Nanobody mutations against a bacterial nucleotidyltransferase domain

The target is a bacterial polymerase beta nucleotidyltransferase domain-containing protein.

Target sequence: MQIRERDLKILQAIFSRFASVRRVLLFGSRATGTARRASDIDLAVVAPEMSPSEWTELAEQVEESSIIYRIDLVRLDTLPEGTLKEYILREGIPIYQAGES

Starting nanobody, numbered sequentially along the chain: QVQLVESGGGLVQPGGRLRLSCAASGFTSIILAMQWYRQSPGTERELVAAIGLVVGITDYGDSVKGRFTISRDNAKTTVYLEMNSLKPEDTATYYCSAVDFSGRYWGRGTQVTVSS

The predicted pose of the binder on its target:
Amino acid sequence: MQIRERDLKILQAIFSRFASVRRVLLFGSRATGTARRASDIDLAVVAPEMSPSEWTELAEQVEESSIIYRIDLVRLDTLPEGTLKEYILREGIPIYQAGES
Amino acid sequence: QVQLVESGGGLVQPGGRLRLSCAASGFTSIILAMQWYRQSPGTERELVAAIGLVVGITDYGDSVKGRFTISRDNAKTTVYLEMNSLKPEDTATYYCSAVDFSGRYWGRGTQVTVSS
């Protein structure tokens, strides 16, 4: 999988359109085994004040982007308390933060 | 091919200083973050320090806060670990790690020995 700087900037531009998005974290495949398809990107979105309609719009914009890899979005704020949420908070790698560039 | 090459390890007295370097090369994707981990025989590998290369957040293990500093060069291809006030408990193999969208990569490690 080869993610270029342009692809990262596309994602960041999409997230920046939503004031309710505070942070986006890369997680997944390395901790659970990277044997999954190399085209999968797992992102956790930190957006505690985001409405359901905003979430749907965000997911659609990411899906409709020019990025050729499959991007799986998880809303961190709606995950149940437990091992997965704790893992993402501890091990997730920030790729976007509101008010920081 | 992706490479992470650590350097700067060695033998030092308690209270001493060392500076570790990790040079990254061969990445075809943007490096999102780099870290230092350490491991002593019979223990699990533990995080020492982390620095974001896209989002500029740093983080440290509790046992090294205030003593160790992670930093990066302007080209974001080399990270450093400045280790001050070294203790025998800091004796370990120190590993560089980097993360891109494809996964996590590891260097071979460099030995740090703090002996009285």

All structures and binding outcomes here are computer predictions, and none comes from an experiment.

What does Val55Thr do in the nanobody's CDR2 loop? Val55 rests against the target's Pro94, Ile95, Tyr96 and Gln97. The mutant scores far below the starting design, and the model cannot place it reliably on the target. Threonine has valine's shape but trades a methyl for a hydroxyl, so this spot probably needs a nonpolar side chain.

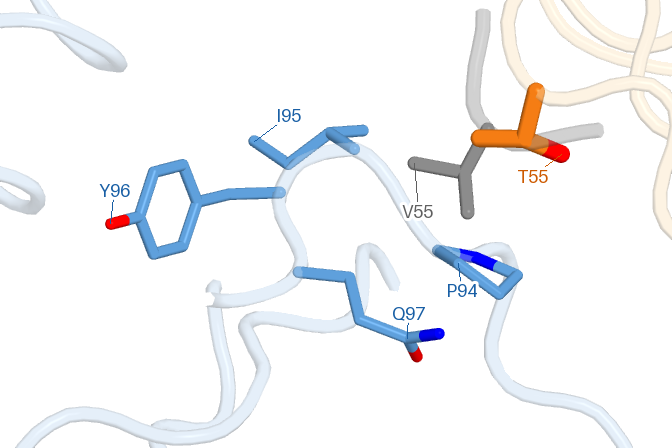
Val55Thr overlaid on the earlier pose beside target Pro94 to Gln97, with the old side chain gray, the new one orange and target residues blue. Dashes in these pictures mark polar contacts in a single prediction; only those that persist from model to model count as bonds in the text.

How does Thr28Gln fare in CDR1? Thr28 only grazes the target's Gln2. The prediction is essentially unchanged, so threonine stays. Glutamine leans more fully on Gln2, but contact with such a flexible polar side chain seems to be worth little.

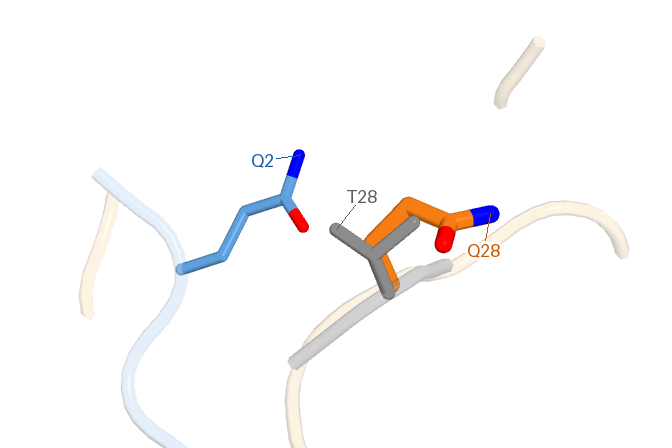
Thr28Gln beside target Gln2.

What about Leu32Thr, further along CDR1? Leu32 sits against the target's Ile95. This mutation is predicted to destabilize the complex severely, leaving no trustworthy binding pose. A shorter, more polar side chain is likely a poor partner for that hydrophobic surface.

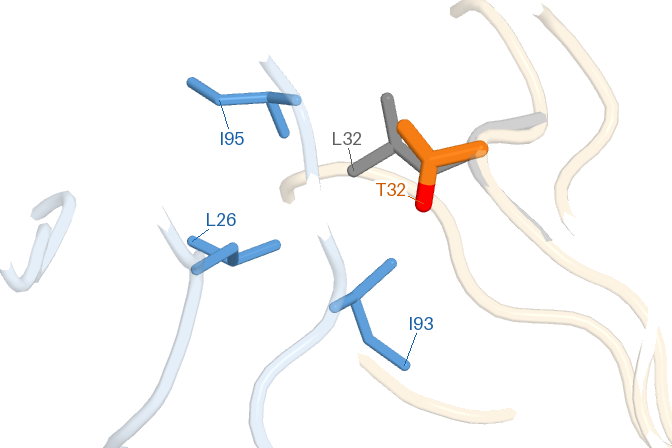
Leu32Thr overlaid on the earlier pose, with target Leu26, Ile93 and Ile95.

What happens with Thr58Ile in CDR2? Thr58 has no consistent contact with the target. The mutant comes out ahead in the prediction and becomes the working design. Ile58 makes no steady contact either, although a salt bridge appears between the nanobody's Arg104 and the target's Glu91. Any benefit is presumably indirect, perhaps through how the loop sits.

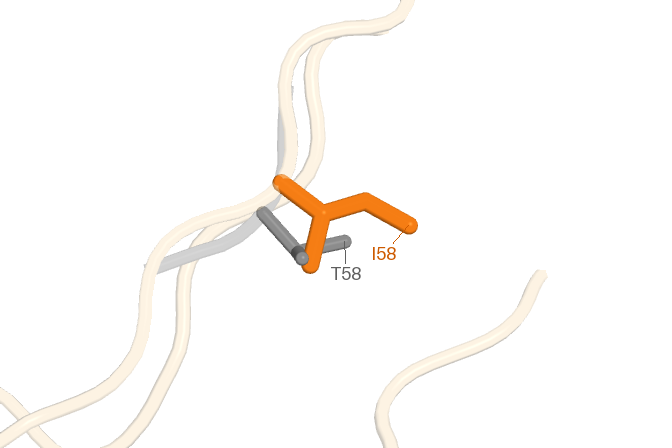
Thr58Ile, with no target residue close enough to draw.

How does Leu32Glu compare? In the working design, Leu32 touches both Ile93 and Ile95 of the target. The mutant scores far lower, and no reliable complex emerges. Burying a negative charge against two isoleucines, with nothing to replace the water it sheds, is probably costly.

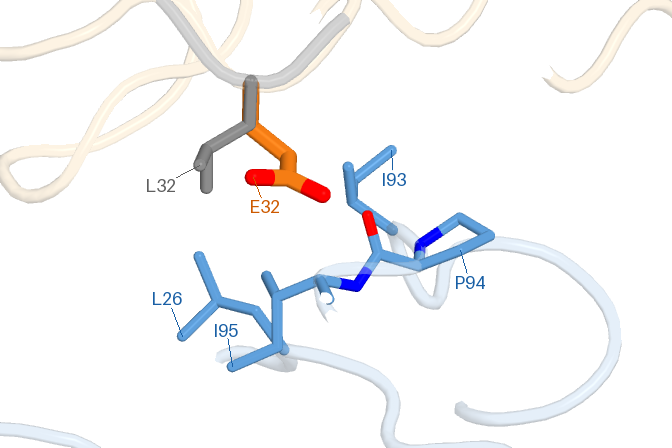
Leu32Glu overlaid on the earlier pose, with target Leu26 and Ile93 to Ile95.

Does Ile57Gln make a difference? Ile57, in CDR2, lies against the target's Pro94. The mutant scores level with the working design and is not kept. Glutamine only brushes Pro94, and the nanobody's Arg104 loses its salt bridge, which suggests that neither contact contributes much.

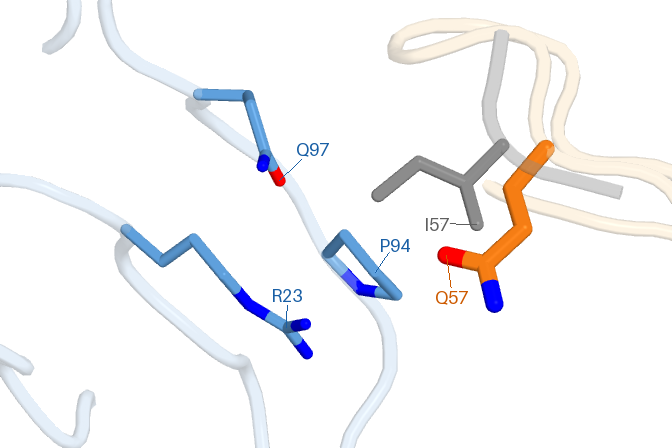
Ile57Gln near target Arg23, Pro94 and Gln97.

What does Gln35Met change? Gln35, at the end of CDR1, makes glancing contact with the target's Ile93. The mutant comes out behind in the prediction. Methionine touches Ile93 just as lightly, so the contacts do not explain the drop.

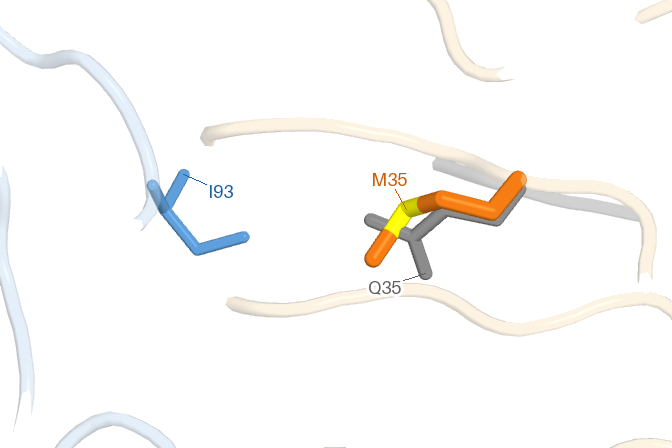
Gln35Met beside target Ile93.

How does CDR1 respond to Ser29Leu? Ser29 hydrogen-bonds to the backbone of the target's Met1 and Ile3. The swap is predicted to destabilize the complex. Leucine rests on target Arg4 instead, while the nanobody's Leu32 loses target Ile93 and its Phe101 loses target Ile3 and Ile95. Serine's hydroxyl likely anchors the loop in a way that supports neighboring packing.

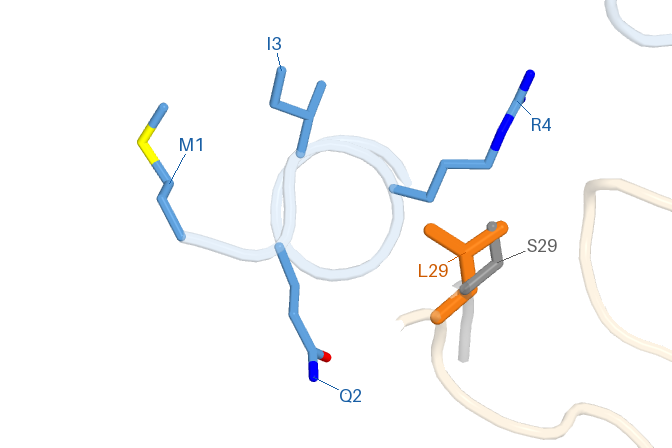
Ser29Leu alongside target Met1 to Arg4.

What does Phe101Tyr do in CDR3? Phe101 nestles among the target's Ile3, Leu8, Leu26, Ile41 and Ile95. The mutant falls far behind in the prediction, with no dependable pose. Tyrosine adds only a hydroxyl, but this hydrophobic pocket probably offers it neither room nor a hydrogen-bonding partner.

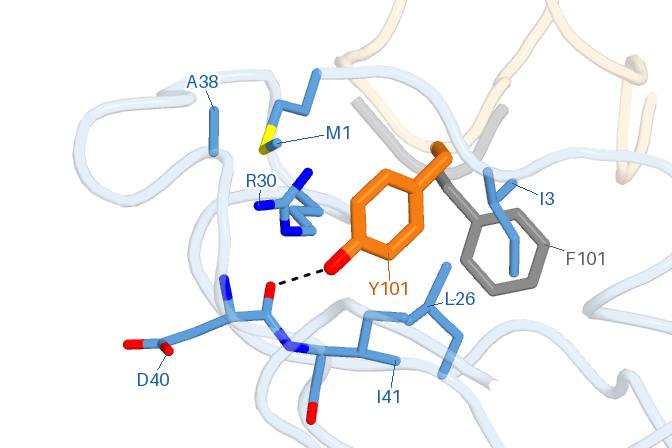
Phe101Tyr with target residues including Ile3, Leu26, Asp40 and Ile41.

Where does Val54Phe land? Val54, in CDR2, contacts the target's Leu8. The mutant scores below the working design. The ring reaches target Leu8, Gln12 and Ile95, but the nanobody's Leu32 loses target Ile93 and its Phe101 loses target Ile95. The extra bulk seems to gain local contacts at the expense of more valuable ones.

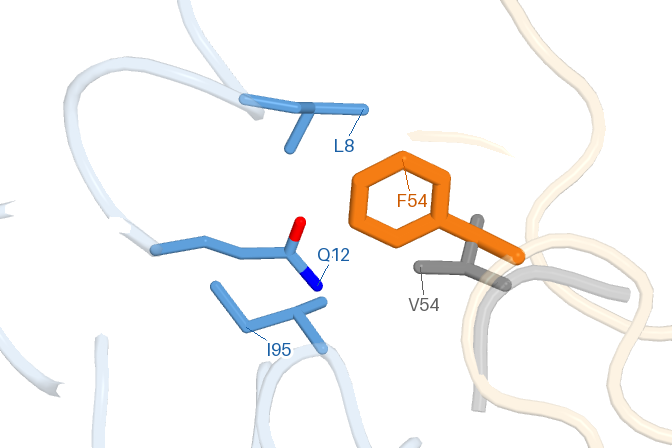
Val54Phe with target Leu8, Gln12 and Ile95.

What comes of Arg104Lys in CDR3? Arg104 forms the salt bridge with the target's Glu91. The mutant comes out about even in the prediction, and arginine stays. Lysine keeps the charge but holds no steady target contact, another sign that the bridge is dispensable and does not account for the gain from Thr58Ile.

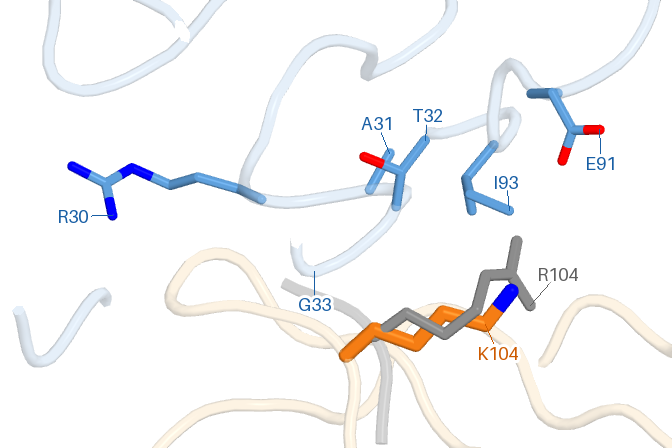
Arg104Lys near target residues including Arg30, Glu91 and Ile93.

And Thr28Ser? Thr28 still just skims the target's Gln2. The mutant scores much the same as the working design and is set aside. Serine makes the same light contact, so threonine's methyl group appears to matter little.

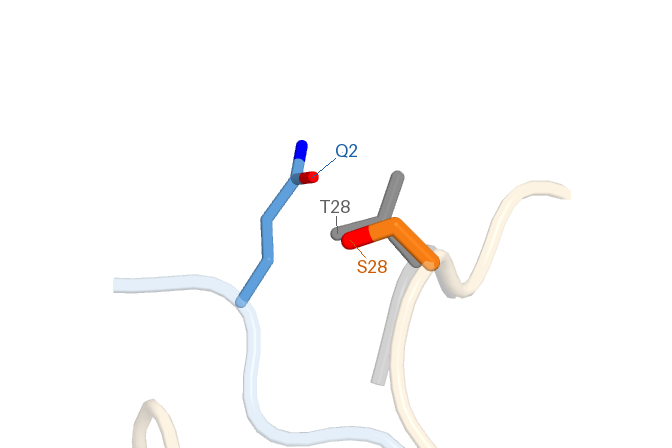
Thr28Ser beside target Gln2.

How does the target's pocket take Phe101Leu? The nanobody's Phe101 is surrounded there by Ile3, Leu8, Leu26, Ile41 and Ile95. The mutation is predicted to weaken the complex, though less than tyrosine does. Leucine keeps only target Ile3, and the nanobody's Leu32 slips off target Ile93. Leucine has suitable chemistry but is probably too small to fill the space.

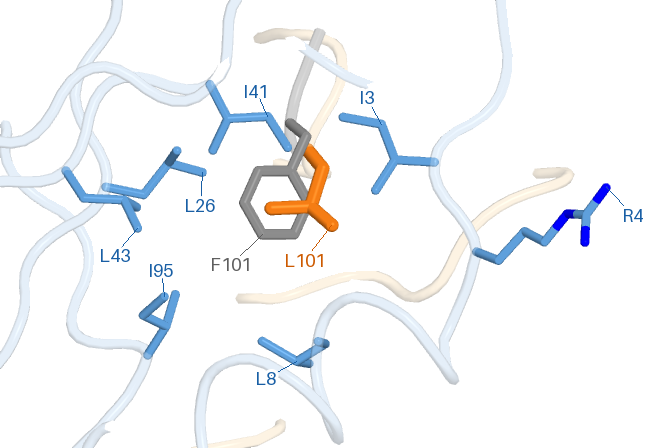
Phe101Leu among target residues including Ile3, Leu8, Leu26, Ile41 and Ile95.

What is the effect of Leu32Ile? Leu32 lies across the target's Ile93 and Ile95. The mutant scores far below the working design, and its position on the target is uncertain. Isoleucine is equally large and hydrophobic, so its branch next to the backbone may be what fits poorly in this version of the loop.

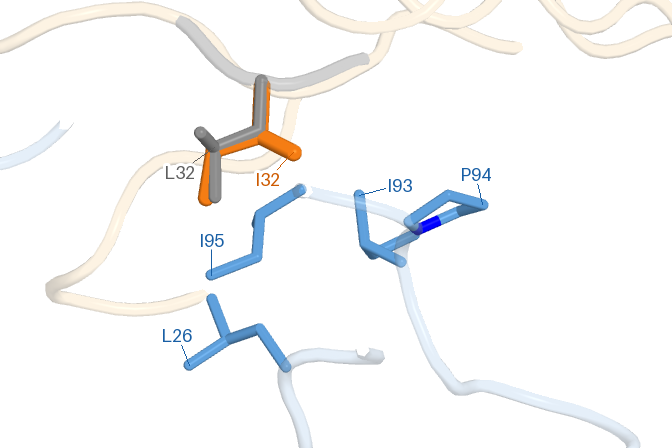
Leu32Ile overlaid on the earlier pose, with target Leu26 and Ile93 to Ile95.

What about Val55Tyr? In the working design, Val55 touches the target's Pro94, Ile95 and Tyr96. The mutation is predicted to destabilize the complex greatly, and the model settles on no convincing arrangement. Taken with threonine, this suggests a site that needs a side chain both compact and nonpolar.

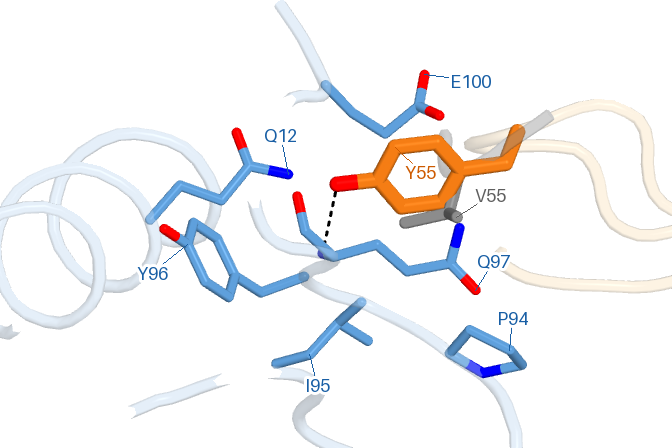
Val55Tyr with target residues including Gln12 and Pro94 to Gln97.

How does Ile30Val play out in CDR1? Ile30 makes only light contact with the target's Ile3 and Leu8. The mutant scores above the working design and replaces it. Val30 forms a backbone-to-backbone hydrogen bond with target Ile3 and touches Arg4 and Glu5, while the nanobody's Ser29 gains packing against Ile3. Its Ile57 loses target Pro94, and its Ser102 loses a hydrogen bond to target Met1. The smaller side chain plausibly lets the two backbones draw closer.

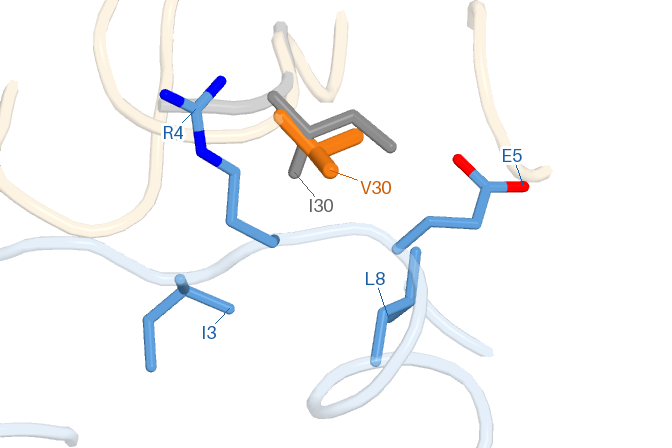
Ile30Val with target Ile3, Arg4, Glu5 and Leu8.

What does Gly52Asn do in CDR2? Gly52 has no side chain and no regular target contact. The mutation is predicted to stabilize the complex and joins the working design. Asn52 hydrogen-bonds to the backbone of target Pro94, and the nanobody's Thr28 gains a bond to the backbone of target Met1. The nanobody's Val30, Leu32 and Ala33 lose contact with target Arg4, Leu26 and Ile93, respectively. The new hydrogen bonds likely outweigh that lost packing.

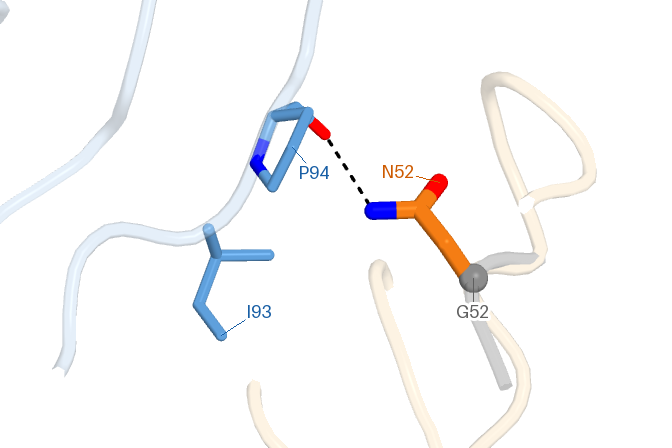
Gly52Asn beside target Ile93 and Pro94.

How does Thr28Gln fare in this setting? Thr28 now bonds to the backbone of the target's Met1 and rests against Gln2. The prediction hardly moves, and threonine is retained. Glutamine keeps the Gln2 contact without the hydrogen bond, which points to Asn52's own bond as the more useful of the two just gained.

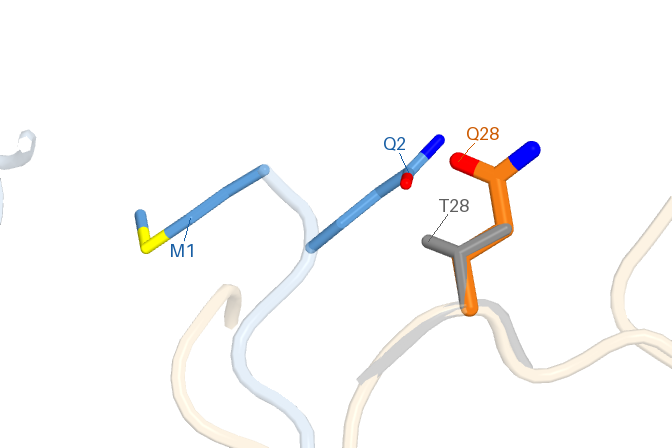
Thr28Gln with target Met1 and Gln2.

And Leu32Ile, with Val30 and Asn52 in place? Leu32 still contacts the target's Ile93 and Ile95. The mutant scores about the same as the working design, so leucine stays. Isoleucine holds both contacts. The nanobody's Val30 gains target Arg4 and Glu5 and its Val55 gains Ile95, while its Thr28 loses target Gln2 and its Val99 loses Ile93. The added backbone hydrogen bonds may let the interface absorb a change in shape that it could not before.

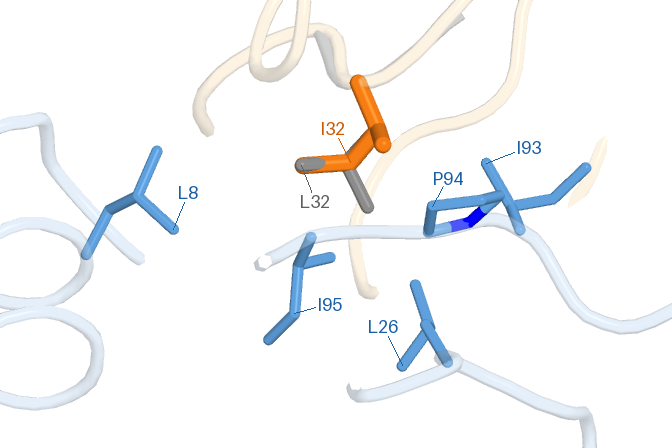
Leu32Ile with target Leu8, Leu26 and Ile93 to Ile95.

The best design carries Ile30Val + Gly52Asn + Thr58Ile. It comes out far ahead of the starting nanobody in the prediction, with a confidently modelled interface.

Final sequence: QVQLVESGGGLVQPGGRLRLSCAASGFTSVILAMQWYRQSPGTERELVAAINLVVGIIDYGDSVKGRFTISRDNAKTTVYLEMNSLKPEDTATYYCSAVDFSGRYWGRGTQVTVSS

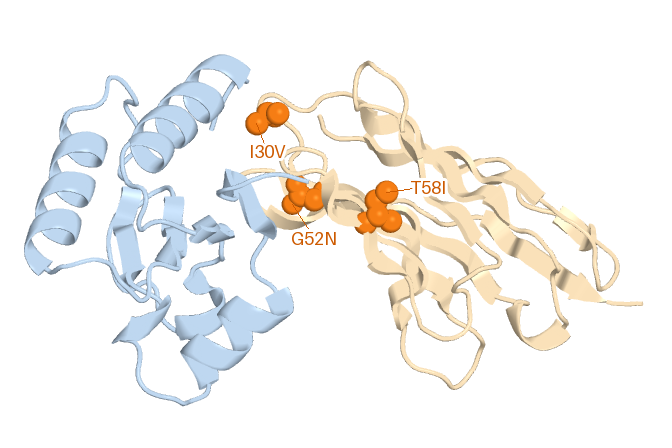
The final complex, with the target pale blue, the nanobody pale orange and the side chains that differ from the start as orange spheres.

Against this target, the predictions favor a closely fitted hydrophobic core. The nanobody's Phe101 fills the pocket of target Ile3, Leu8, Leu26, Ile41 and Ile95. Position 32 needs a nonpolar side chain against target Ile93 and Ile95, with leucine the safer choice and isoleucine tolerated only in the improved design. Compact valines suit position 54, by target Leu8, and position 55, along the strand from target Pro94 to Gln97.

Around that core, they favor hydrogen bonds to the target's backbone: from the nanobody's Ser29 to Met1 and Ile3, from the backbone of its Val30 to Ile3, and from its Asn52 to Pro94. Nanobody Ile58 and Gln35 are also preferred, for reasons the contacts leave open, while positions 28, 57 and 104 tolerate the swaps tried. The changes to avoid are hydroxyls or charges in the core, a smaller side chain at 101, aromatic bulk at 54 or 55, and a large nonpolar residue in place of Ser29.